User: The target is an Agenet domain-containing protein from Pentapetalae: MRFKKGTKVEVLSKKEVPSGSWHCAEIISGNGHNYKVRYEAYSNAVDKTIVEMVSRKAVRPCPPALVVSDNWVPGDVVEVFDNFSWKMATILAILEKKYVLVRLLGSSLEFRVSKFDIRVRQSWQDNEWVVIGKVLPNLCSSCI

The starting design is a 63-residue minibinder: MSEREFFQIIMDLFEDDPELEEIQDDLEKYRRFRFLAQALIKKRGGDDDPAEIAKEALRAMNQ

The two are predicted to dock like this:
Amino acid sequence: MRFKKGTKVEVLSKKEVPSGSWHCAEIISGNGHNYKVRYEAYSNAVDKTIVEMVSRKAVRPCPPALVVSDNWVPGDVVEVFDNFSWKMATILAILEKKYVLVRLLGSSLEFRVSKFDIRVRQSWQDNEWVVIGKVLPNLCSSCI
Amino acid sequence: MSEREFFQIIMDLFEDDPELEEIQDDLEKYRRFRFLAQALIKKRGGDDDPAEIAKEALRAMNQ
């Protein structure tokens, strides 16, 4: 798949966590195999624009915003926004006042996150989005 | 103090402050508050009192 200049994308990095983190970026240029990207940054939190050449294999479109019901349960694998990137995490507990306790996948790090920093985990496969890591809706406990 | 540590502390403070509590339920206010607080932490090197940073971010939101 070729990405056009100006397309918003996510770029995979394994430097921070082994399970990977997806960083929001914009395509500046590319030849279909390698792309020059500019990473999205909060202007006041990051003082400089970061530009990098990345392989097409590390680039995916931005996942669609799916309607998320409050059906999160312990054991769900989700993506959480942490330190300016989306990381995979397992839900450990649902807390009062719309917070969720998570553990980063492949790590012992546990912390609370707002519902606004959680999204459905999706995988980009064959030009399609696939939802993964979600316990089936409407199940209360072990039922299968 | 890291940004993650700051937000762990501020989540507890949200329960005790009506202005901060309102932010927890509004996506746009939450994102704006988080952005302003992160900028203040970076500007000041992360050693400031989290409650003072949160109050300053709230003042900036209300301008």
């Amino acid at each position: 798949m070729r990405f056009k200049k100006g397309t918003k994308v996510e770029v995979l990095s394994k430097k921070e966590v082994p399970s990977g983190s997806w960083h929001c970026a914009e395509i500046i240029s590319g030849n279909g195999h390698n792309y020059k990207v500019r990473y999205e940054a909060y202007s006041n939190a990051v003082d400089k624009t970061i530009v990098e050449m990345v392989s097409r294999k590390a680039v995916r479109p931005c996942p669609p915003a799916l309607v998320v019901s409050d059906n999160w349960v312990p054991g769900d694998v989700v993506e959480v926004f942490d330190n300016f990137s989306w990381k995979m995490a397992t839900i450990l507990a649902i807390l009062e006042k719309k917070y969720v306790l998570v553990r980063l996948l492949g790590s012992s790090l546990e912390f609370r996150v707002s519902k606004f920093d959680i999204r459905v985990r999706q995988s980009w496969q064959d030009n399609e989005w696939v939802v993964i890591g979600k316990v089936l809706p409407n199940l209360c406990s072990s039922c299968i | 103090m890291s940004e993650r540590e700051f937000f762990q502390i501020i989540m507890d403070l949200f329960e005790d402050d009506p202005e901060l509590e309102e932010i927890q339920d509004d996506l746009e206010k939450y994102r704006r508050f988080r952005f302003l607080a992160q900028a203040l932490i970076k500007k000041r090197g992360g050693d400031d009192d989290p409650a003072e940073i949160a109050k300053e971010a709230l003042r900036a939101m209300n301008q």

Where does it sit?

Model: Its helices cover target strands and loops carrying aromatic F81, F84 and F116, acidic D82 and D117, and basic K97, K98 and R112. All structures and binding outcomes here are computational estimates, and none has been measured.

User: What do E15W and K42W do as a first step?

Model: They are expected to make little difference, so the starting design remains the current lead. On binder helix 1, W15 keeps the glutamate's contact with target K97, adds a backbone hydrogen bond to it and reaches E96. On helix 3, W42 rests against target V46, which the lysine only grazes. These added contacts bring no evident benefit.

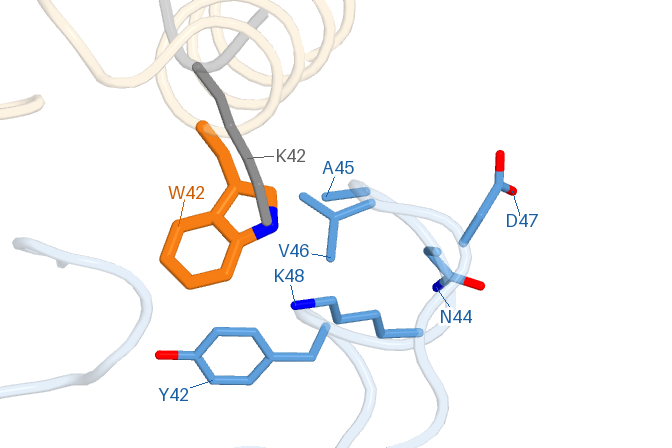
K42W near target Y42, N44 and V46, with the old side chain gray, the new one orange and target residues blue. Throughout, dashed lines are the polar contacts of just the one model drawn; the text goes by what most predictions agree on, which may be fewer bonds.

User: What about Q24A and A39L?

Model: This pair is expected to help, and it becomes the current lead. On helix 2, A24 trades glancing contact with target Y99 and F116 for packing against K98. On helix 3, A39 skims target N44 and A45, while L39 has no stable partner. Elsewhere, binder E3 gains a hydrogen bond to the target's N83 backbone and binder R4 reaches target L109, so the benefit may be indirect.

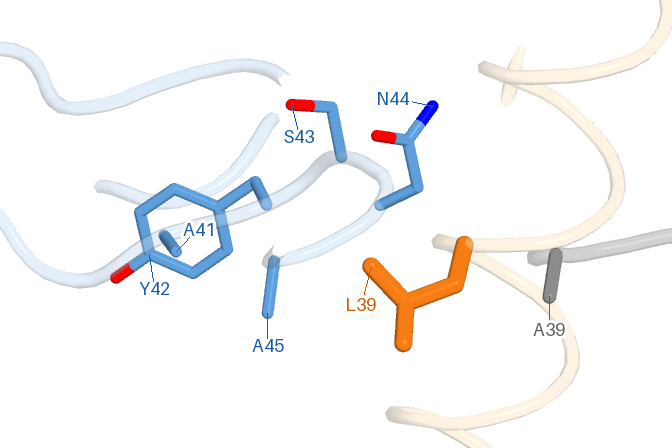
A39L beside target Y42, N44 and A45.

User: How do M11W, D12Q, D25W and Q38Y fare?

Model: They are predicted to hurt, and are dropped. On helix 1, M11 touches target Y99, R112 and V113, but W11 keeps only Y99. Replacing binder D12 and D25 removes their salt bridges to target R112 and K98, while Y38 meets target F84 as the glutamine does. The binder shifts, plausibly through lost charge pairing and added bulk.

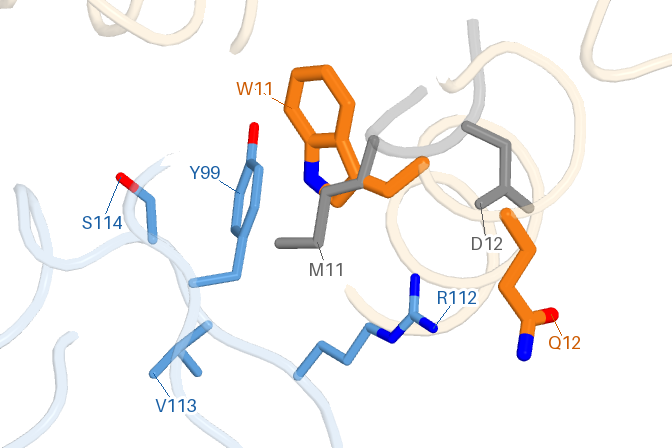
M11W and D12Q with target Y99, R112 and V113.

User: And E3Y, R4E, Q8L and Q38F?

Model: These should hurt badly, leaving no reliable placement of the binder. In the current lead, helix 1 residues E3 and Q8 hydrogen-bond to target N83 and R112 respectively, R4 pairs with target D82, and Q38 lies against target F84. R4E could repel D82, and leucine lacks glutamine's hydrogen-bonding side chain, but neither effect is isolated.

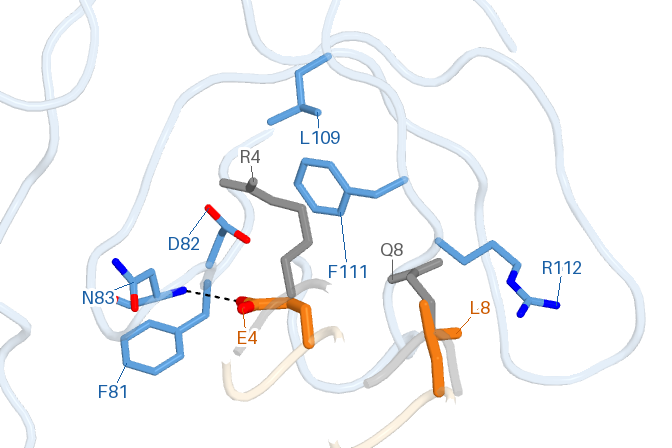
R4E and Q8L among target D82, F111 and R112.

User: What happens with F35D and E52A?

Model: They are expected to help greatly, and both carry forward. On helix 3, F35 has no lasting target contact in the current lead, whereas D35 settles against target F84. Binder L39 and K42 also reach F84, and K42 hydrogen-bonds to target N83, although some helix 1 contacts go. A smaller residue 35 may let helix 3 sit closer. Position 52, on helix 4, has no steady partner either way, but its mutation may still contribute.

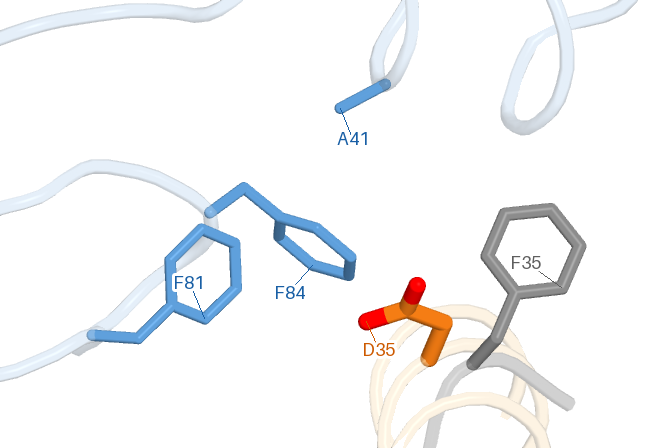
F35D with target A41, F81 and F84.

User: What comes of D12V, A24S, D35P and L39V?

Model: The set is predicted to hurt severely, with no dependable bound structure. Valine cannot keep binder D12's salt bridge to target R112, while A24 has only faint contacts to lose. Proline within helix 3 may distort the stretch where D35 and L39 meet target F84, and the shorter V39 may not reach it.

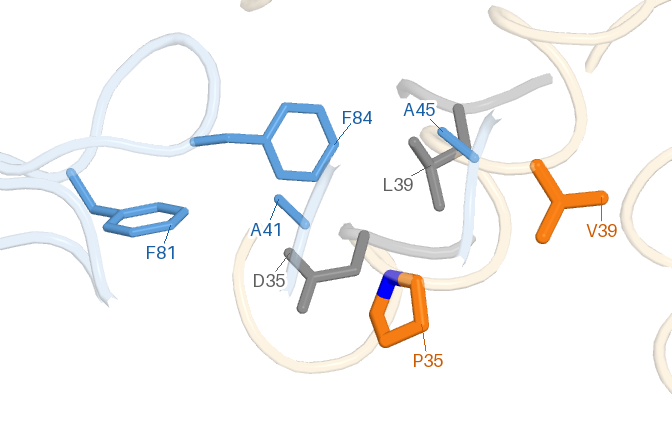
L39V and D35P laid onto the earlier design's pose, near target A45, F81 and F84.

User: How about L27P and Y30W?

Model: Expect them to hurt, so the current lead stands. Early in helix 3, P27 touches target F116 just as leucine does. W30 keeps the tyrosine's contacts with target S114 and F116 and its hydrogen bond to D117, but stops packing against D117. Such small differences do not clearly explain the result.

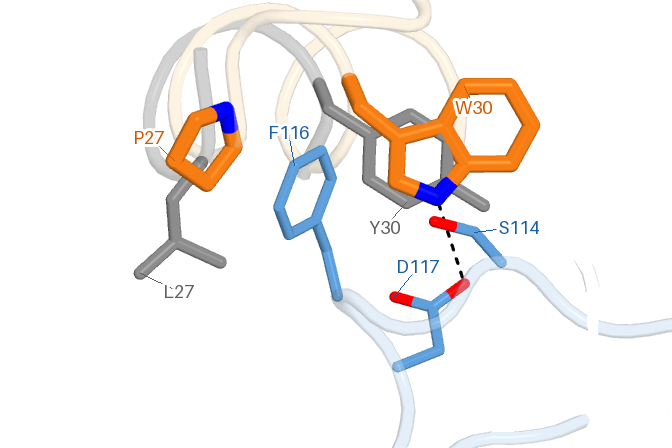
Y30W and L27P beside target S114, F116 and D117.

User: What do Q8I, M11V, D12I and L27M give?

Model: This step is also expected to hurt. Binder I8 and M27 preserve contact with target R112 and F116 respectively, and V11 meets target Y99, which M11 now only brushes. The clearest loss is binder D12's salt bridge to target R112, suggesting that hydrophobic packing is a poor substitute there.

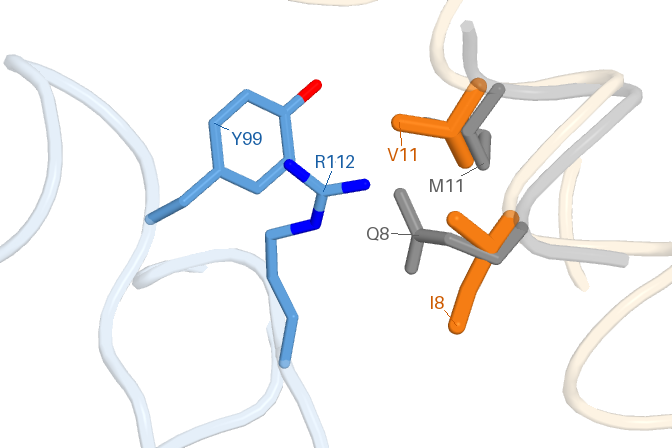
Q8I and M11V with target Y99 and R112.

User: And M11L with E15D?

Model: They are predicted to hurt a great deal, and the binder cannot be placed with confidence. Both are conservative helix 1 mutations. In the current lead, M11 hardly reaches target Y99 and E15 has no stable partner, so the contacts offer no explanation.

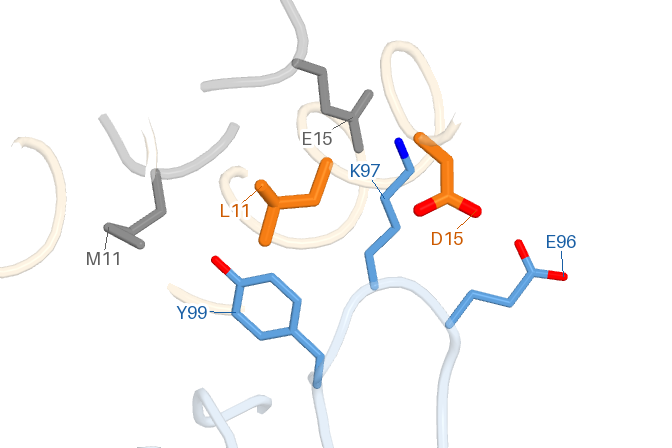
E15D and M11L overlaid on the earlier design's pose, near target E96, K97 and Y99.

User: What is the effect of Y30F and D35F?

Model: They should hurt substantially. Binder F30 retains the tyrosine's packing but lacks the hydroxyl for bonding to target D117. F35 leaves target F84 and merely grazes target Y42. Binder L39 also loses F84, while R31 and K42 lose their hydrogen bonds to the target. This fits a preference for aspartate over phenylalanine at 35, though the missing hydroxyl may matter too.

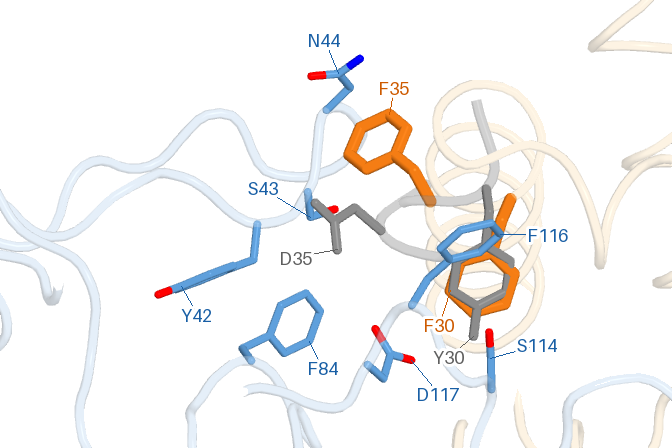
Y30F and D35F among target Y42, F84, F116 and D117.

User: How do D25I and R34E turn out?

Model: They are expected to hurt sharply, and no trustworthy complex emerges. In the current lead, D25 on helix 2 forms a salt bridge with target K98, and R34 on helix 3 forms one with target D117 while lying against F81. Isoleucine removes a complementary charge, and glutamate probably repels D117.

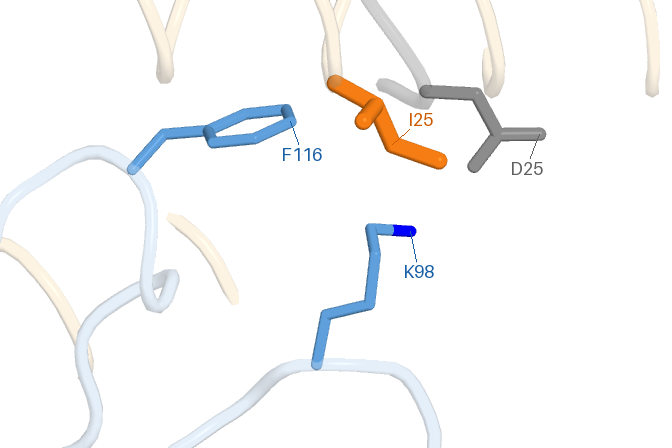
D25I laid onto the earlier design's pose, beside target K98 and F116.

User: What about D25M, R34W, D35M and K43V?

Model: These too are predicted to hurt heavily, leaving the binder's position uncertain. Neutral side chains cannot replace the salt bridges to target K98 and D117, which may suffice to explain it. D35M also alters a contact with target F84, while binder K43 has no regular partner to lose.

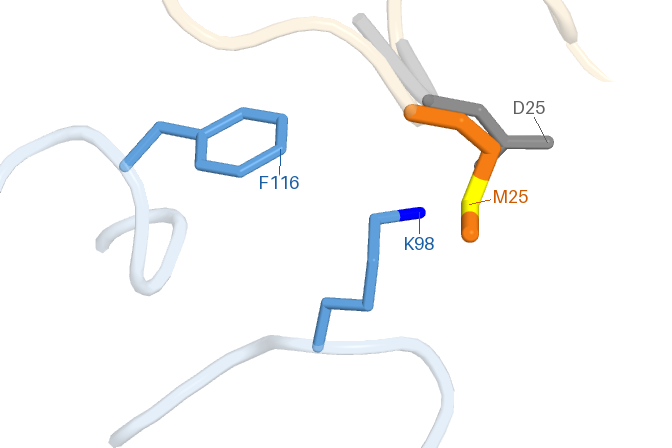
D25M overlaid on the earlier design's pose, with target K98 and F116.

User: And R4E with K42A?

Model: Expect this pair to hurt greatly, again without a reliable placement. R4E puts an acid where arginine pairs with target D82 and leans on F111. K42A removes the side chain that engages target N83 and F84. Charge reversal is a plausible cause, though R4E never appears alone.

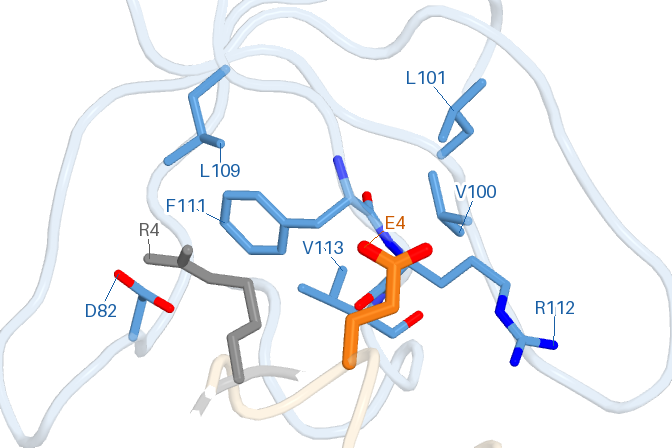
R4E laid onto the earlier design's pose, near target D82, L109 and F111.

User: What do L27Y, R31I, L39D and K42A do?

Model: These helix 3 mutations are expected to hurt. Y27 still touches target F116, but I31 loses the arginine's hydrogen bond to that residue's backbone. Binder positions 35, 39 and 42 all let go of target F84, and the links to target N83 and K98 through K42's hydrogen bond and D25's salt bridge disappear. The shorter side chains seem unable to cover F84.

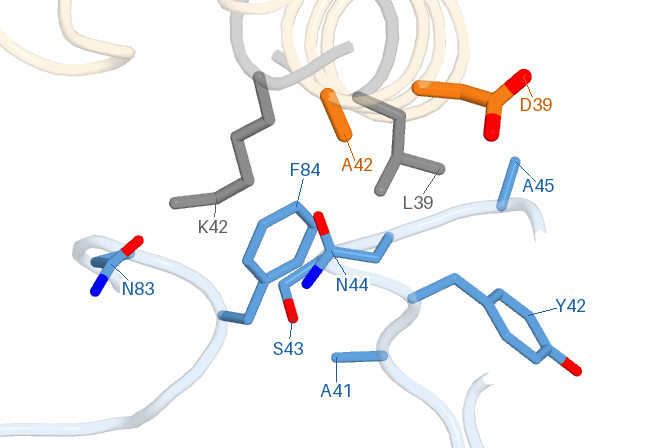
K42A and L39D among target Y42, A45, N83 and F84.

User: How do D12Y, A24D, R34M and K42S compare?

Model: They should hurt considerably, with no convincing bound arrangement. Binder A24 only skims the target, but D12, R34 and K42 supply polar links to target R112, D117 and N83 respectively. Removing those charged side chains together is the likely problem.

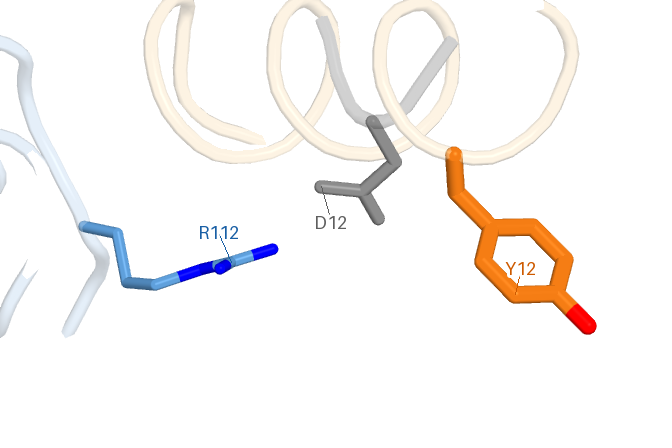
D12Y overlaid on the earlier design's pose, beside target R112.

User: What about M11L, E15D, L27P and Y30W together?

Model: The combination is expected to help, and it becomes the current lead. Binder L11 nestles against target Y99 and R112, where methionine only brushes Y99, and D15 forms a salt bridge to target K97 that E15 lacks. P27 and W30 preserve their predecessors' contacts, including the hydrogen bond to target D117, which tryptophan's ring NH can donate. Binder Q8 also regains hydrogen bonds to target R112. Each pair is predicted to hurt separately on the same background, so the mutations appear interdependent, perhaps through how helices 1 and 3 seat together.

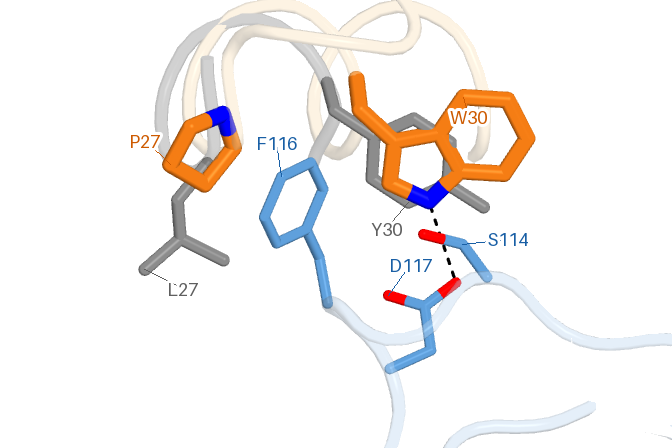
Y30W and L27P with target S114, F116 and D117.

User: What follows from D25V, W30H, R31V and R34H?

Model: They are predicted to hurt markedly, and the binder docks differently. V25 and H34 give up the salt bridges to target K98 and D117. Both histidines hydrogen-bond to D117, H30 reaches target F81 and W86, and V31 meets target E40 and F81 instead of grazing F116. These contacts apparently cannot offset the lost charge pairing.

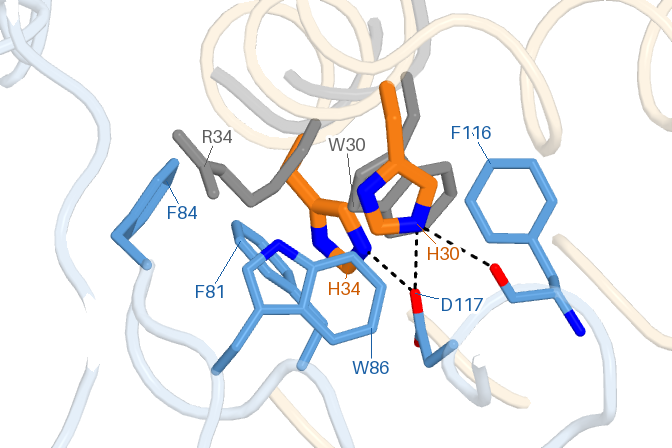
W30H and R34H near target F81, W86, F116 and D117, with the old binder laid onto the new pose.

User: Which design is best overall?

Model: It carries M11L, E15D, Q24A, L27P, Y30W, F35D, A39L and E52A. Its interface is confidently modelled, and it is predicted to bind far better than the start.

Its sequence is: MSEREFFQIILDLFDDDPELEEIADDPEKWRRFRDLAQLLIKKRGGDDDPAAIAKEALRAMNQ

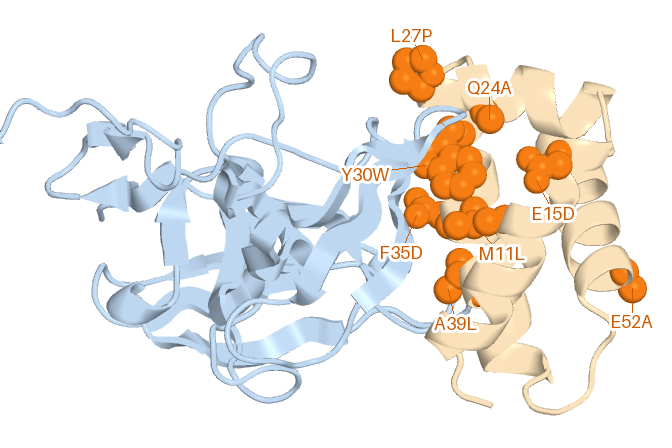
The final complex, with the target pale blue, the binder pale orange and side chains that differ from the start as orange spheres.

User: What does this target want from a binder?

Model: The predictions favor complementary charges around packed aromatic residues. Binder arginines at 4 and 34 meet target D82 and D117, while aspartates at 12, 15 and 25 meet target R112, K97 and K98. Binder Q8 hydrogen-bonds to R112, and hydrophobic L11 lies against it and target Y99.

On helix 3, P27 and an aromatic hydrogen-bond donor at 30 cover target F116, with the donor reaching D117. Binder D35, Q38, L39 and K42 gather around target F84, with K42 also bonding to N83.

The predictions argue against neutralizing or reversing the charges at 4, 12, 25 and 34, restoring phenylalanine at 35, or shortening 39 and 42, although all of this is inferred from grouped mutations. They favor L11, D15, P27 and W30 as a set, so avoid adopting either helix's pair without the other.